A minibinder for a TlpA family protein disulfide reductase

The target was a TlpA family protein disulfide reductase from the FCB group.

Target sequence: MAAHEAGAQAPDFTLKDSDSQPHSLDSLKQDGLLLAAFYKVGCGTCKFSTPYFEKFYQAYKDKAGFQFWGVSQDTAEDTSAHMEEYNASFPNLLDETYWTSADYGLTNVPTLFLIDKDGEILQSSVGFSREDMNTMSEAVAGHLGEETVIISPPDDGAPDLKPG

Starting binder sequence: LHFSPDMSAEEVMDLMVQVYGYYDKHYDSDDPEAVEARKQLLEMLENLRKDPGSEEAKEKFRKFFEEFKAQQ

The predicted pose of the binder on its target:
Amino acid sequence: MAAHEAGAQAPDFTLKDSDSQPHSLDSLKQDGLLLAAFYKVGCGTCKFSTPYFEKFYQAYKDKAGFQFWGVSQDTAEDTSAHMEEYNASFPNLLDETYWTSADYGLTNVPTLFLIDKDGEILQSSVGFSREDMNTMSEAVAGHLGEETVIISPPDDGAPDLKPG
Amino acid sequence: LHFSPDMSAEEVMDLMVQVYGYYDKHYDSDDPEAVEARKQLLEMLENLRKDPGSEEAKEKFRKFFEEFKAQQ
């Protein structure tokens, strides 16, 4: 089964970011919510989704109690080139061995998990889903006490769903 | 990538993940055959993790791996 639906415990990890600094699930979730976006550089739906990941990141990055991290299946070099190509700035962990992706049960990318400080997965989303991006944003905004940012408005030209 | 009957459970699981990664890296994410392969590998990985001494779990992967190799 794909990992992990709402109500499941997020598998533990310790992964390095693009600067070789380690981060654990515990350290990333300790102050509130973590949105982890698993992807690979060469995936068309991941490329399509990257501007939406950046929009989500920018919407809430300055608020205490929430972190957004990409989890790239590629090298630091390839991940950095991808981020430059898309003018994206969200931070990334590297899962080059695929072990964390396998532990999370991924059959497709991109796959997103919204994880609370107790390690519970509150929502998950496979592929690009307008509805899921917006409902995750609503949950994050509600947690933070902020106005919801609509990540993918209905008239933005995106399909409602793009499989990963 | 090689399978050997004398590999430890840890070595077999690591090989399972390497093959999983191959299906992730070299196929469109939504390719139905690759999705099914990743699903089977995840199931085999979980089974061997639960029972590291299982010769049945290792043999199931060996058969999968031989078919994988034949297609490469």

All structures and binding outcomes here were computed predictions, and none was measured experimentally.

The first variant combined the binder edits D14E and S29D. In helix 1, D14 hydrogen-bonded to target W99, while loop residue S29 hydrogen-bonded to target N108, V109 and G164. This binder was predicted to underperform its parent, the starting design. E14 kept its bond and added packing against W99, although binder M13 lost that contact. D29 formed a salt bridge with target K40 and touched G164, which perhaps failed to repay the loss of the serine's hydrogen bonds.

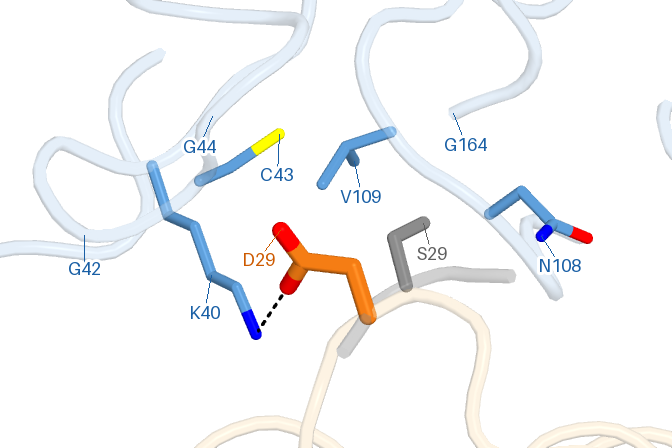
S29D near target K40, N108, V109 and G164, with the old side chain gray, the new one orange and target residues blue. The close-ups each come from a single predicted structure, whose polar contacts are dashed; the discussion ignores those that don't recur across predictions.

V17P replaced a helix 1 valine that rested against target Y98 and W99. The edit sharply lowered predicted affinity. No reliable bound arrangement emerged. Proline lacks the backbone NH needed for helical hydrogen bonding and probably distorted this stretch.

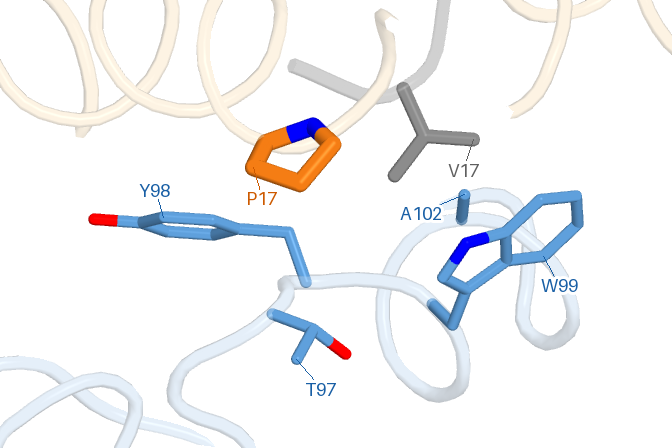
V17P laid onto the parent's pose, beside target Y98, W99 and A102.

D30W changed a loop residue whose backbone bonded to that of target G164. Predicted binding resembled that of the parent. The tryptophan lay against target N108, V126, G127, P163 and G164 and bonded to the backbones of V109 and P163, while binder D24 lost its salt bridge to target K40. The broader contact brought no evident benefit.

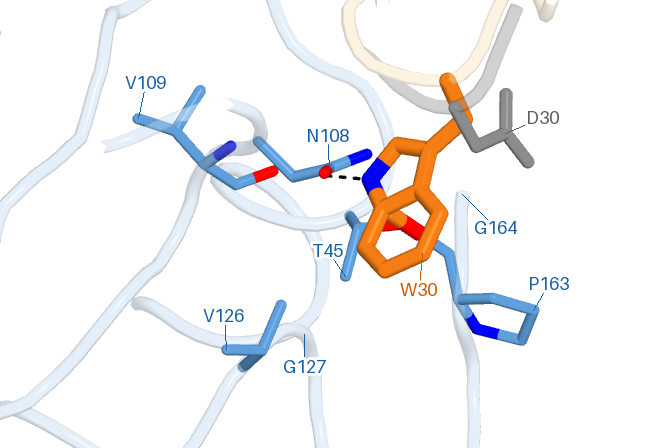
D30W among target N108, V109, V126, G127, P163 and G164.

V17I and D30R together altered the valine against target Y98 and W99 and the aspartate beside target G164. In the model, they rendered the binder far less sticky, and it could not be placed with confidence. Isoleucine may have crowded a snug site, but its effect could not be separated from the arginine's.

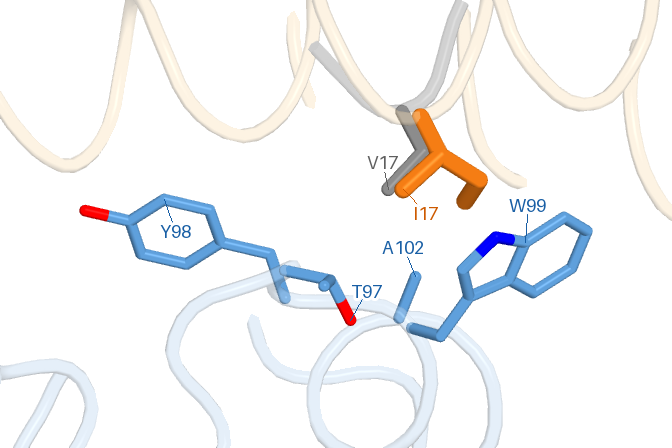
V17I beside target Y98, W99 and A102.

D14E was next paired with K25T, also in helix 1. D14 bonded to target W99, and K25 only grazed target K40 and Y98. Set against the parent, this variant was a weaker predicted binder. E14 added packing on W99 and T25 bonded to Y98, but binder Y20 lost its bond to the target S101 backbone, and binder D24 lost its salt bridge to target K40 and its bond to Q73. These indirect losses may have outweighed the gains.

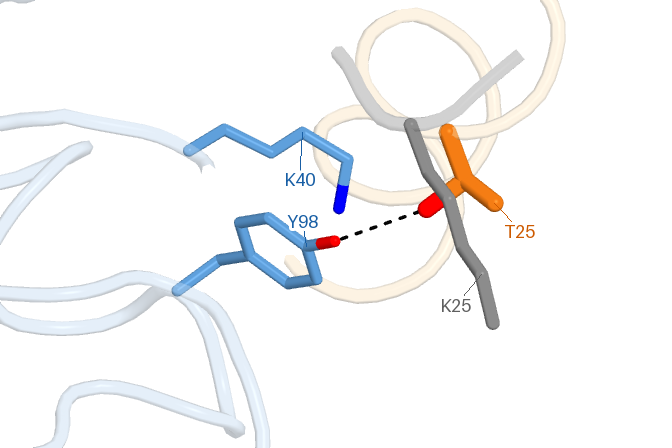
K25T beside target K40 and Y98.

D24S replaced a helix 1 aspartate that formed a salt bridge and a backbone hydrogen bond with target K40, bonded to Q73 and leaned on Y98. The binder with D24S was predicted to outbind the parent and became the new parent. Serine kept only the Y98 contact. Binder V17 gained target A102, while binder M13, Y20 and Y27 each gave up an interaction. The contacts did not readily explain the gain; possibly, stripping water from the carboxylate had cost more than its polar partners returned.

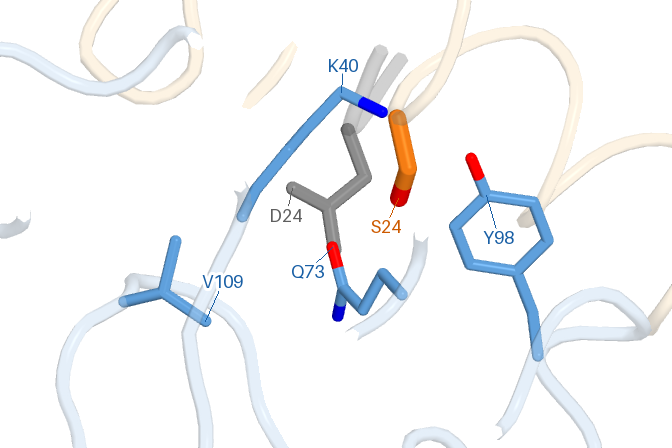
D24S among target K40, Q73, Y98 and V109.

D14Y came with R38I. D14 bonded to target W99, and R38, in helix 2, lay against target T107 and bonded to its backbone. The pair greatly lowered computed affinity. Both new residues touched the same partners without hydrogen-bonding to them. Those lost bonds, the tyrosine's bulk or the isoleucine's branching could have been responsible, despite new bonds elsewhere.

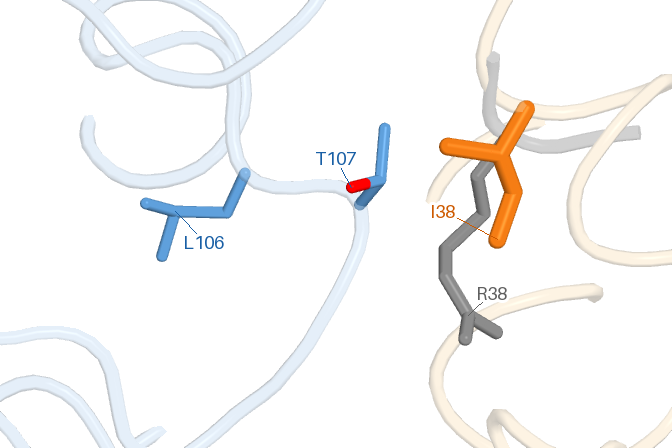
R38I beside target L106 and T107.

R38M and R49Q replaced the helix 2 arginines that bonded to target T107 and paired with target D103, respectively. Modelled binding remained close to the parent's. M38 still touched T107, Q49 hydrogen-bonded to D103, and binder M13, Y20 and S24 gained interactions. Neither positive charge appeared essential.

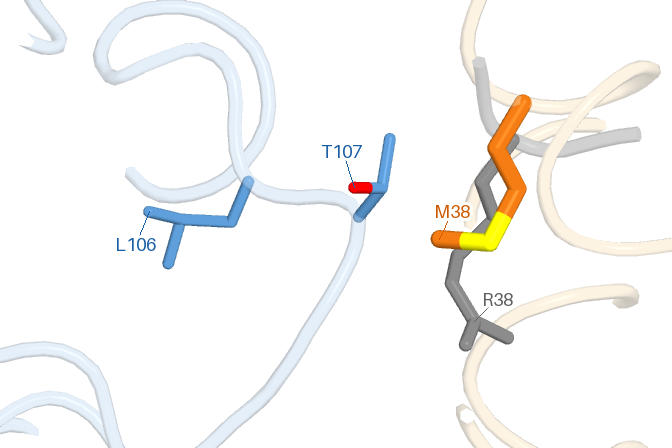
R38M beside target L106 and T107.

V17M lengthened the side chain that, in this parent, met target W99 and A102. The edit left the binder less sticky in the prediction. Methionine also reached target Y98, but binder D14 lost its bond to W99 and binder Y20 its packing against target S101. The longer side chain probably nudged its neighbors out of place.

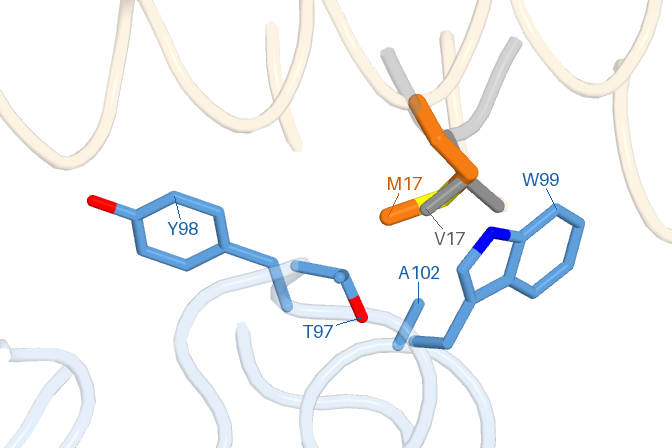
V17M beside target Y98, W99 and A102.

D14E was then tried alone, extending the hydrogen-bond partner of target W99. The variant was predicted to be equivalent to the parent. Glutamate kept the bond and added packing, suggesting that its companion edits had caused the earlier setbacks, although the parent had since changed.

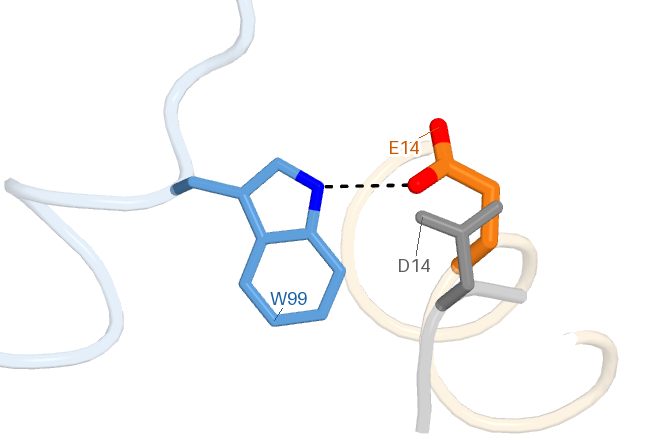
D14E beside target W99.

V17E and R38N changed the valine against target W99 and A102 and the arginine on target T107. This binder was predicted to underperform the parent by a wide margin. The model found no convincing complex. Burying a charge in the valine's hydrophobic site was a likely cause, though the short asparagine may have contributed.

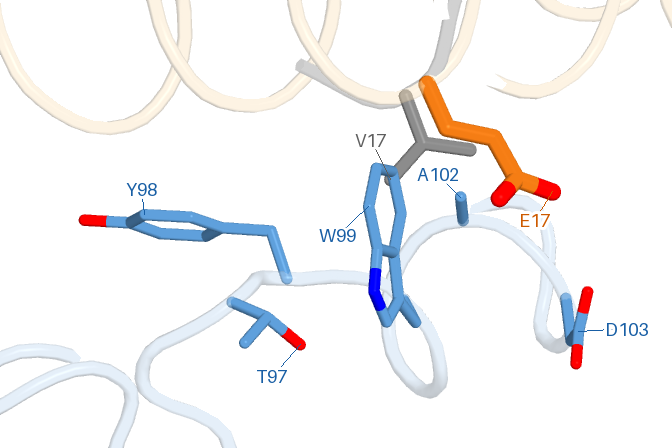
V17E near target Y98, W99, A102 and D103.

S24W was combined with E67K. S24 touched target Y98, whereas E67, in helix 3, had no lasting contact with the target. The edits raised predicted affinity, and both passed into the new parent. W24 spread across target K40, Q73, Y98, L106, T107, N108 and V109, and binder Y20 regained its bond to the target S101 backbone. K67 remained unengaged, so the large ring filling available space was the likelier cause, although neither edit was tested alone.

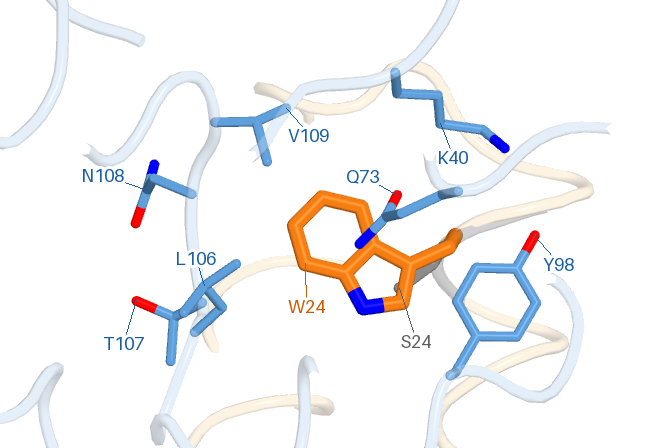
S24W among target K40, Q73, Y98 and L106 through V109.

D30E and E46H altered a loop residue that brushed target G164 and a helix 2 residue against target M1. Predicted binding was similar to the parent's. Both contacts persisted, suggesting that these were tolerant, peripheral positions.

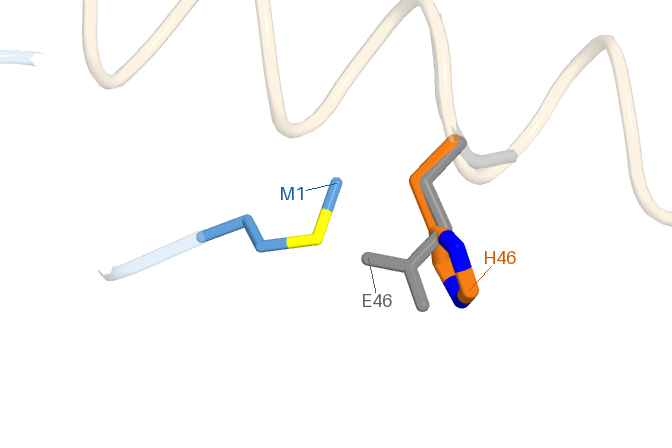
E46H beside target M1.

D14E was tried on this parent too, where D14 still bonded to target W99. It made the modelled binder neither more nor less sticky. The bond survived, and the added packing again seemed to count for little.

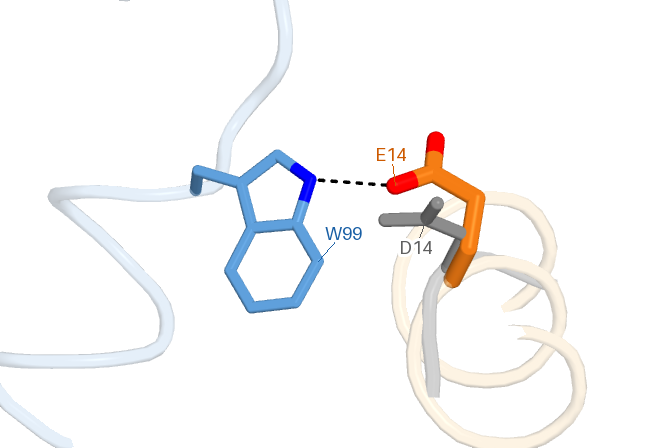
D14E and target W99.

K25A and L42I changed the lysine against target Y98 and a helix 2 leucine against target M1, A102 and G105. Compared with the parent, the variant was a roughly equal predicted binder. A25 scarcely reached Y98 and I42 lost M1, so both contacts were probably dispensable.

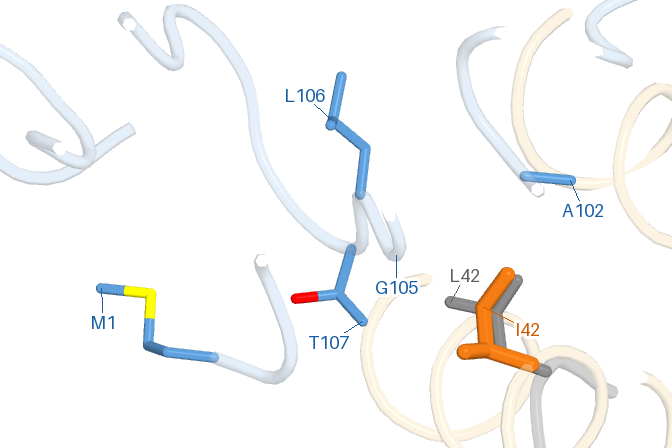
L42I near target M1, A102 and G105.

K25N and L42V replaced the same lysine on target Y98 and leucine on target M1, A102 and G105. This binder was predicted to match the parent. N25 touched and hydrogen-bonded to Y98, while V42 retained only G105. Binder L45 picked up target A102, perhaps compensating for the smaller side chain.

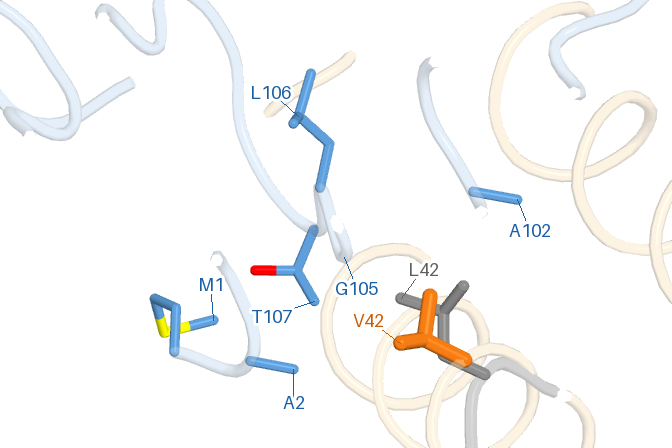
L42V near target M1, A102 and G105.

The best design overall carried D24W, reached by way of serine, and E67K. It was predicted to bind far better than the starting design, with a confidently modelled interface.

Final binder sequence: LHFSPDMSAEEVMDLMVQVYGYYWKHYDSDDPEAVEARKQLLEMLENLRKDPGSEEAKEKFRKFFEKFKAQQ

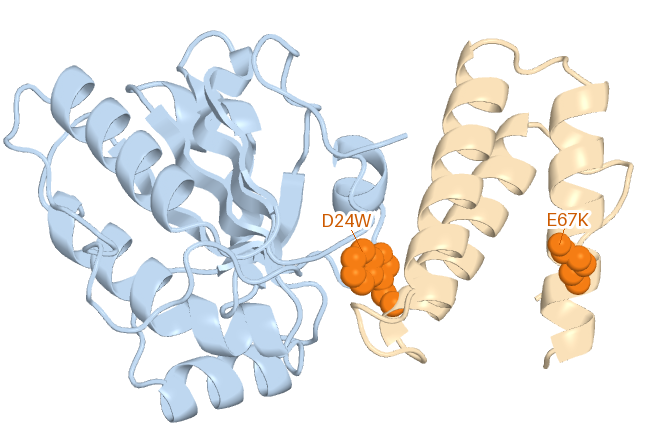
The final complex, with the target pale blue, the binder pale orange and the side chains changed by D24W and E67K as orange spheres.

The predictions favored a binder whose helix 1 covered target Y98, W99 and the neighboring loops. Binder position 24 did best with a large aromatic side chain between target K40, Q73, Y98 and the L106 to V109 loop; even serine surpassed the salt-bridging aspartate there. Position 17 favored compact, hydrophobic valine, and position 14 accepted either aspartate or glutamate as a hydrogen-bond partner for target W99. Binder Y20, never edited, supplied both packing and hydrogen bonds to the target backbone.

On helix 2, the predictions allowed arginine or methionine at 38 against target T107, an aliphatic residue at 42 against target G105, and arginine or glutamine at 49 facing target D103. Extra contacts from binder positions 25 and 30 offered no clear gain. The changes to avoid were proline or methionine at 17 and, less certainly because they came in pairs, isoleucine or glutamate at 17, aspartate at 29, threonine at 25, and D14Y with R38I.